# Tuning a minibinder against Cas2

The target is the CRISPR-associated endoribonuclease Cas2 from a Thermoplasmata archaeon, and the starting design is a 93-residue minibinder. All structures and all effects on binding described here come from computation, not experiment.

Target: MLNRFHIMLTLIIYDISEDKPRKKLSDYLLDRGLFRVQYSSFVGDLNYHDRKVMEAEMKKFLTSEQDSVIIVPICKNCFRQHKILSNVEKRLVHTDEVEFA

Starting design: MEVKIFEKDGIVLKLSYYEDFAFAVLKAEKKALKKAKKIVKKLKKINPHEYQSYYNPKKGTSTFAIAYKYNNKEEVKEKLEKVAREYGLKQIQ

Here is the predicted structure of the unmutated complex.
Amino acid sequence: MLNRFHIMLTLIIYDISEDKPRKKLSDYLLDRGLFRVQYSSFVGDLNYHDRKVMEAEMKKFLTSEQDSVIIVPICKNCFRQHKILSNVEKRLVHTDEVEFA
Amino acid sequence: MEVKIFEKDGIVLKLSYYEDFAFAVLKAEKKALKKAKKIVKKLKKINPHEYQSYYNPKKGTSTFAIAYKYNNKEEVKEKLEKVAREYGLKQIQ
Repeated sequence: MLNRFHIMLTLIIYDISEDKPRKKLSDYLLDRGLFRVQYSSFVGDLNYHDRKVMEAEMKKFLTSEQDSVIIVPICKNCFRQHKILSNVEKRLVHTDEVEFA
Repeated sequence: MEVKIFEKDGIVLKLSYYEDFAFAVLKAEKKALKKAKKIVKKLKKINPHEYQSYYNPKKGTSTFAIAYKYNNKEEVKEKLEKVAREYGLKQIQ
């Protein structure tokens, strides 16, 4: 059995139309210790069990027809090569708290 | 990747080490928040790249996430684990 992806750095990107489920999704991700990297993007390491549980649990936040969550495993060497291009100096994670109406 | 988990009295600290970065995630029950904040304060002195916190009002738990960038993995690893030992956290993984 190959467990190559059992513990993987994972990027989660979502597009959730309604404010309430969108906030609940971001709170869910924060509560699991993932780092917000953009408004609707989080990164963290997930073991295989937690990833499968999260995939199943996150479905409840898809309340509108066009809602989606993209889950991308990222190899560590690829992540190390990431670049942030911005008009101001930015970090991987900022602000103490994020709220959505 | 190397993962170590430390625990004591309503505090769980997960340390995930990569070649040139690490994540430290501390989760604390409400009763342990005061001690957790002290530990987090020490962890934040180890040149963090990013910091994030979240309070879950339904569970009464707090999650503190800290990211580190480093050139010397073993130096940062030793400093982070020293903080865990200083506060009596026991390695369970």

The binder meets the target mainly through its β-strands. Its Phe23, Gln52, Ala65 and Ala67 gather around target Phe35, while its Tyr54 lies against the helix bearing Asp27, Leu30 and Asp31. Binder Lys27, Asn56 and Lys59 make polar contacts with target Asp31, and binder Lys14 and Ser16 with target Asp45. Acidic loop residues of the binder pair with target Arg80.

## Round 1: K69I

K69I is predicted to be tolerated, ranking about level with the start. Neither lysine nor isoleucine at this strand position keeps steady contact with the target, which probably explains why losing the charge matters little. The starting design remains the working design.

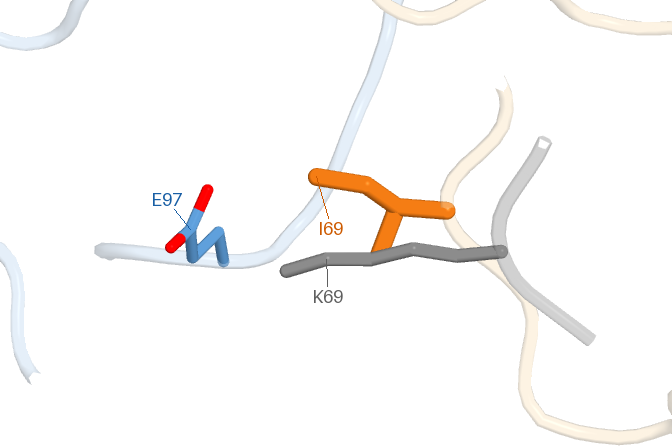
Close-up of K69I near target Glu97, with the old side chain in gray, the new one in orange and target residues in blue. Dashes in these pictures mark polar contacts in a single prediction; the description keeps to bonds found in a majority of the models.

## Round 2: E50K

With E50K, the design is expected to be a stronger binder. Glu50, on a binder strand, rests against target Arg91 and Val93, whereas lysine hydrogen-bonds to the backbone of target Arg36. Its amino group can donate to a backbone carbonyl, as a carboxylate cannot, and this may account for the gain. E50K enters the working design.

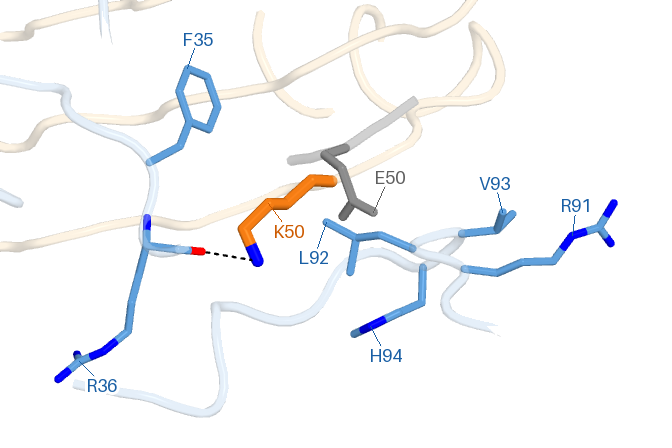
E50K shown with target Phe35, Arg36, Arg91, Leu92, Val93 and His94.

## Round 3: S16N

S16N ranks lower than the working design. Both residues hydrogen-bond from this strand to target Asp45, and asparagine also presses against it. The contacts show no clear loss, though the larger amide may crowd a spot that suits a small hydroxyl. Ser16 stays.

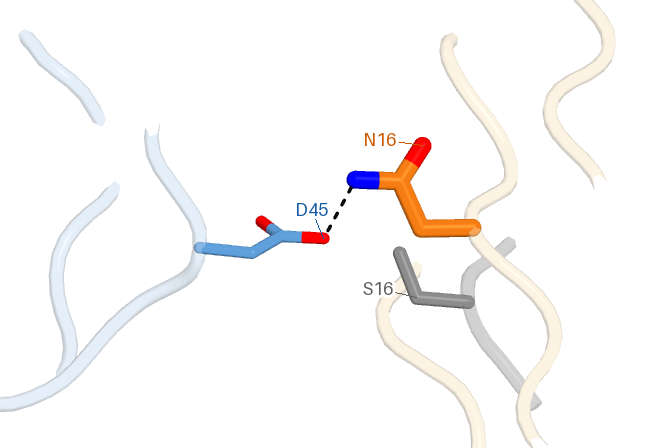
S16N beside target Asp45.

## Round 4: Y54L

Y54L is predicted to be severely damaging. Tyrosine reaches from its strand across target Asp27, Leu30 and Asp31. Leucine keeps Leu30 and Asp31 but loses Asp27, touching target Val98 and Phe100 instead, while binder Gln52 gains contact with Leu30. A branched aliphatic group seems a poor substitute for a flat ring on this partly polar helix face. Tyr54 is retained.

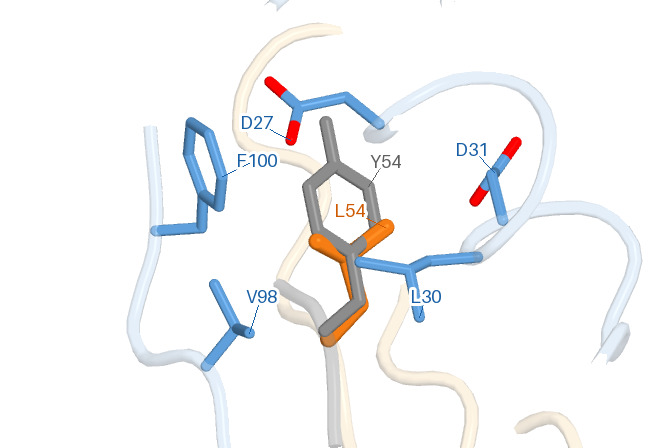
Y54L with target Asp27, Leu30, Asp31, Val98 and Phe100.

## Round 5: A67E

A67E is expected to give a weaker binder. Alanine and glutamate both lie against target Phe35 from this strand position, but glutamate brings a charge up to a nonpolar ring. The likely cost is stripping water from a carboxylate that gains no partner. Ala67 stays.

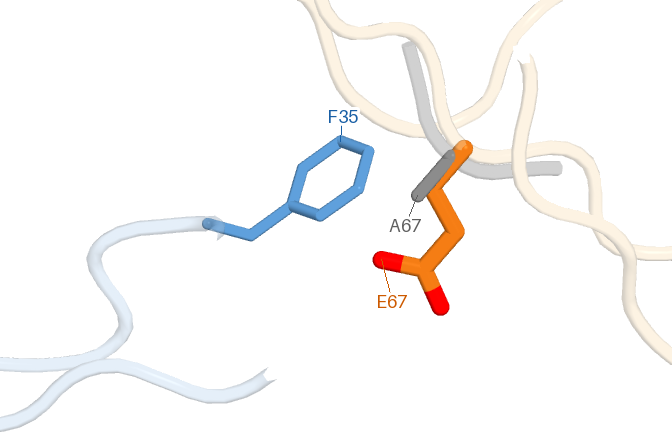
A67E next to target Phe35.

## Round 6: H49L

The ranking is essentially unchanged by H49L. This strand histidine only grazes target Arg91 and Leu92, and leucine just as lightly brushes Val93 and His94. Such marginal contacts apparently add little, and the replacement is not kept.

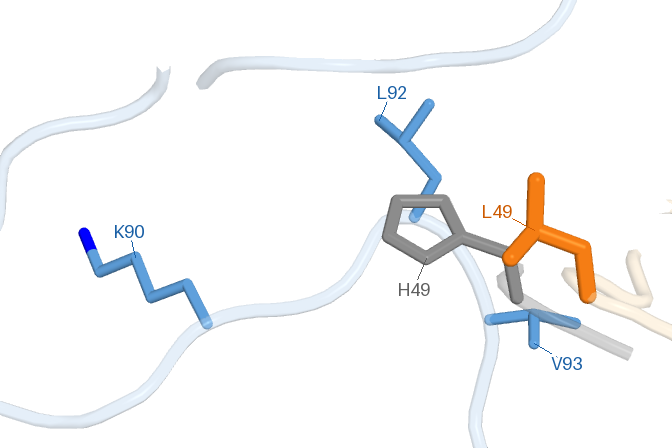
H49L near target Lys90, Leu92 and Val93.

## Round 7: Y54A

Y54A ranks lower than the working design. Of tyrosine's partners on the target helix, alanine reaches only Leu30, and the salt bridge from binder Lys59 to target Asp31 disappears too. This again suggests that the ring's broad coverage matters, although the contacts do not explain why leucine fares worse than alanine. Tyr54 remains.

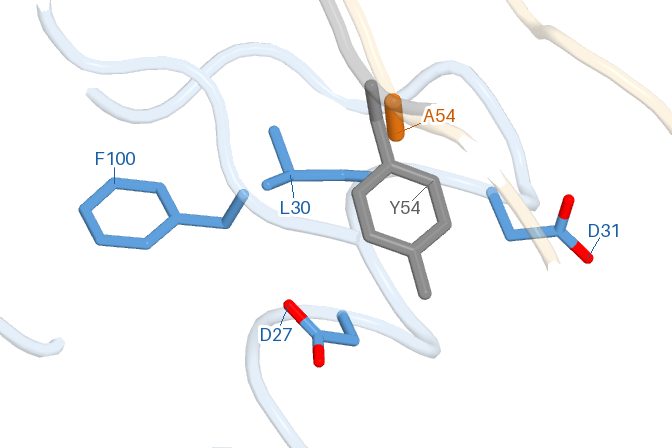
Y54A with target Asp27, Leu30, Asp31 and Phe100.

## Round 8: N56G

The replacement N56G is predicted to be damaging. Asparagine sits against target Asp31 and hydrogen-bonds to it, while glycine makes no lasting contact. Binder Lys59 also loses its salt bridge to Asp31. New contacts from binder Thr63 to Asp31 and binder Gln52 to target Leu30 apparently fail to compensate, and glycine may loosen the strand as well. Asn56 is kept.

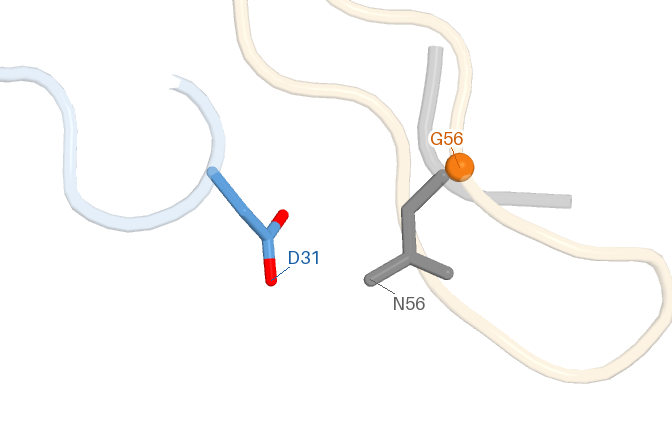
N56G beside target Asp31.

## Round 9: K44H

K44H leaves predicted binding about where it was. On a binder helix, lysine skims target Thr95 and histidine skims target Glu97. The position appears too peripheral for the difference to register, and the working design is unchanged.

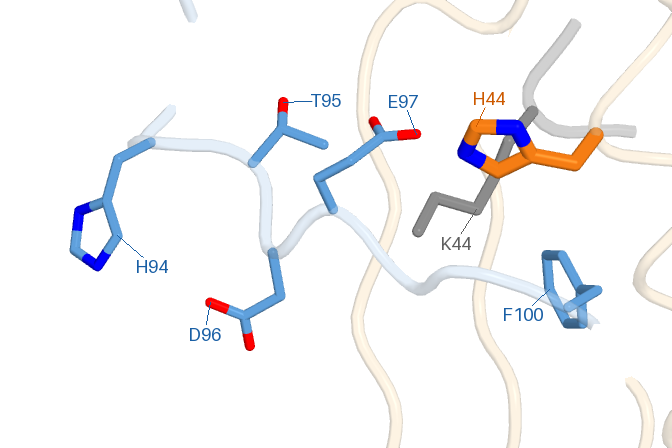
K44H with target His94, Thr95, Asp96, Glu97 and Phe100.

## Round 10: F23L

A design carrying F23L is expected to be a weaker binder. From its strand, phenylalanine spans target Leu9, Phe35 and Gly44, but leucine reaches only Phe35. Binder Ala65 also loses touch with Phe35, although binder Gln52 picks up target Leu30. Hydrophobicity alone seems insufficient without the ring's reach, so Phe23 stays.

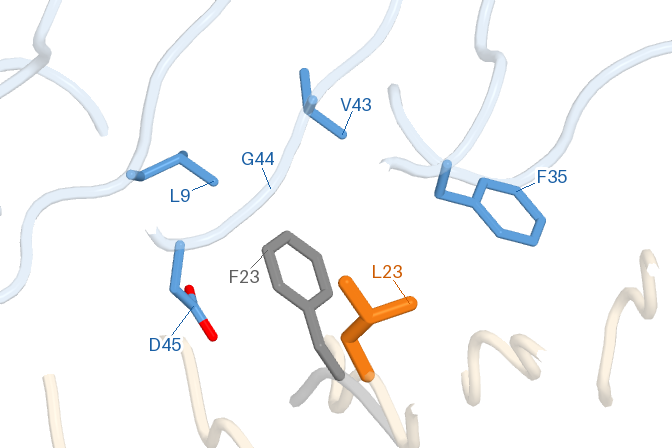
F23L among target Leu9, Phe35, Val43, Gly44 and Asp45.

## Round 11: D20N

D20N is predicted to be tolerated, with no real gain or loss. This loop aspartate forms a salt bridge with target Arg80 in the starting model, but in the working design it scarcely meets that residue, and the same is true of asparagine. The charge therefore appears dispensable. The replacement is not carried forward.

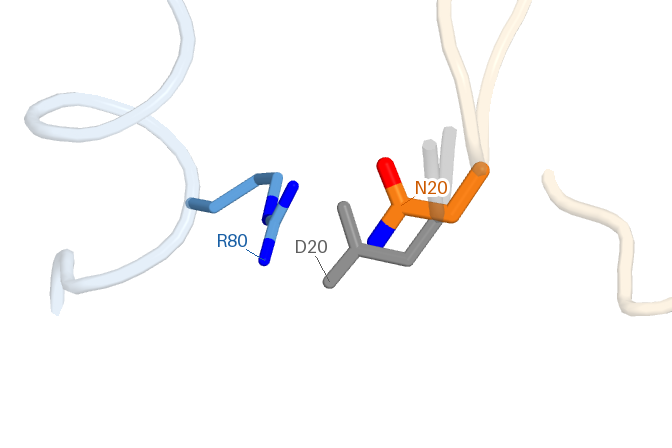
D20N near target Arg80.

## Round 12: Y18H

Y18H ranks higher than the working design. Tyrosine in this binder loop hydrogen-bonds to target Asp45 and leans on target Lys76. Histidine keeps the hydrogen bond without the Lys76 contact, and binder Met1 gains packing against target Met8 and Asp45. The smaller ring may let this edge settle more closely while still reaching the aspartate. Y18H joins E50K in the working design.

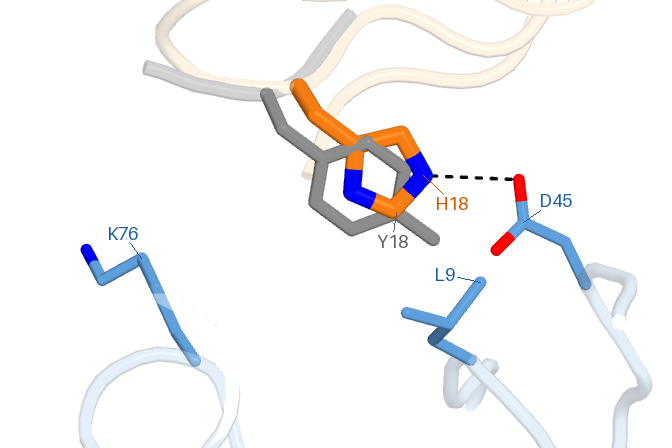
Y18H with target Leu9, Asp45 and Lys76.

## Round 13: I66M

I66M ranks about the same as the working design. Isoleucine and methionine make only glancing contact with target Phe35. Neighboring side chains on a strand point in opposite directions, so residue 66, between Ala65 and Ala67, probably faces away from the target. Ile66 stays.

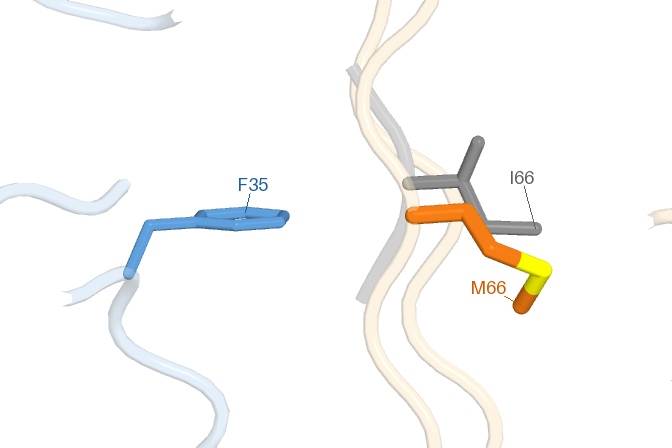
I66M near target Phe35.

## Round 14: S53T

Predicted binding is little affected by S53T. The strand serine just brushes target Glu99, and threonine has no persistent partner. Binder Phe23 gains contact with target Gly44, without evident benefit. The replacement is set aside.

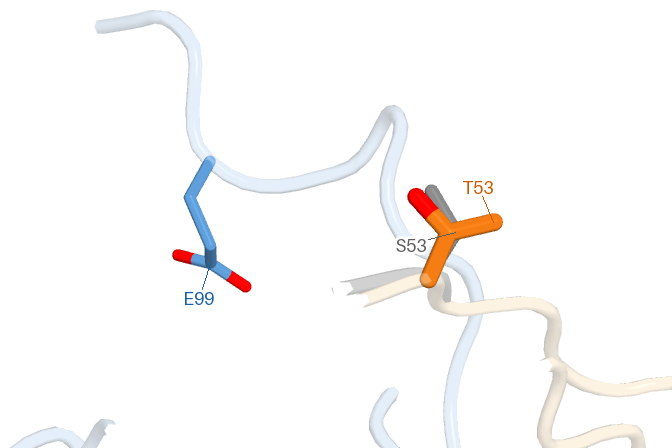
S53T near target Glu99.

## Round 15: H18S

H18S is expected to make a much weaker binder. Serine loses histidine's hydrogen bond to target Asp45, the binder shifts on the target, and its Met1 leaves target Met8. Salt bridges form from binder Lys14 to Asp45 and from binder Asp20 to target Arg80, but do not offset the loss. Serine is probably too short to reach the aspartate that both tyrosine and histidine engage. His18 is retained.

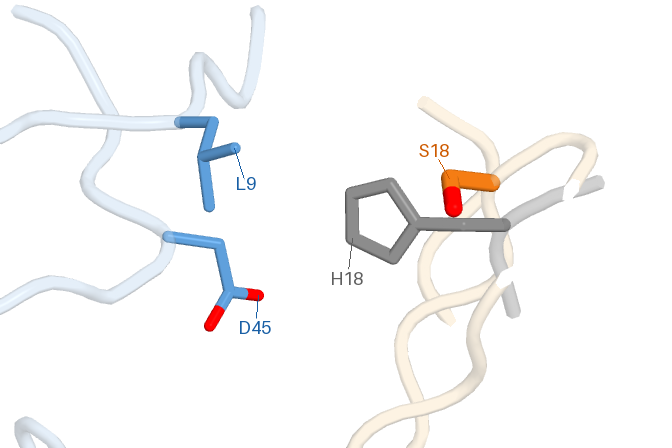
H18S with target Leu9 and Asp45.

## Round 16: A65W

A65W is predicted to be highly damaging. Alanine on this strand touches only target Phe35. Tryptophan contacts target Leu30, Gly33, Leu34 and Phe35, and hydrogen-bonds to the backbone of Gly33 and Leu34. However, the binder moves: its Gln52 and Thr63 lose their hydrogen bonds to the target backbone at Leu34 and Asp31, respectively, and its Asn56 no longer packs against Asp31. The bulky indole seems to make its own contacts at its neighbors' expense. Ala65 stays.

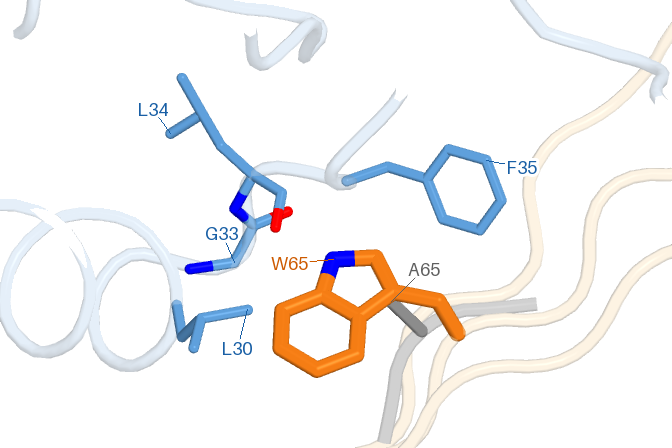
A65W with target Leu30, Gly33, Leu34 and Phe35.

## The final design

The best design carries Y18H/E50K and ranks far higher than the start, with a confidently predicted interface. In this model, binder Lys50 lies against target Phe35 and Val93, so its earlier hydrogen bond to Arg36 may not be the whole reason for its benefit.

Final design: MEVKIFEKDGIVLKLSYHEDFAFAVLKAEKKALKKAKKIVKKLKKINPHKYQSYYNPKKGTSTFAIAYKYNNKEEVKEKLEKVAREYGLKQIQ

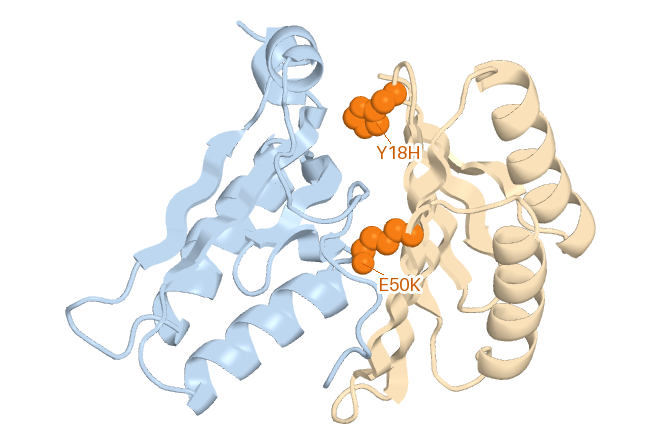
The final complex, with the target in pale blue, the binder in pale orange and side chains that differ from the start as orange spheres.

## What this target wants

Around target Phe35 and Leu9, the predictions favor an aromatic ring at binder position 23 and small nonpolar residues at 65 and 67. On the target helix, they favor Tyr54 across Asp27, Leu30 and Asp31, with Asn56 donating a hydrogen bond to Asp31. At target Asp45, they favor a compact serine at binder position 16 and histidine at 18, where a donor seems to need enough reach. Lysine is preferred to glutamate at 50. Binder Lys27, Gln52, Lys59 and Thr63 also make polar contacts in the model, but are untested.

The predictions argue against trimming the ring at 23 or 54, shortening 18 to serine, removing the amide at 56 or adding one at 16, and placing great bulk at 65 or a negative charge at 67. The replacements tried at 20, 44, 49, 53, 66 and 69 make little difference. Extra contacts are no guarantee of better predicted binding, especially when they displace existing ones.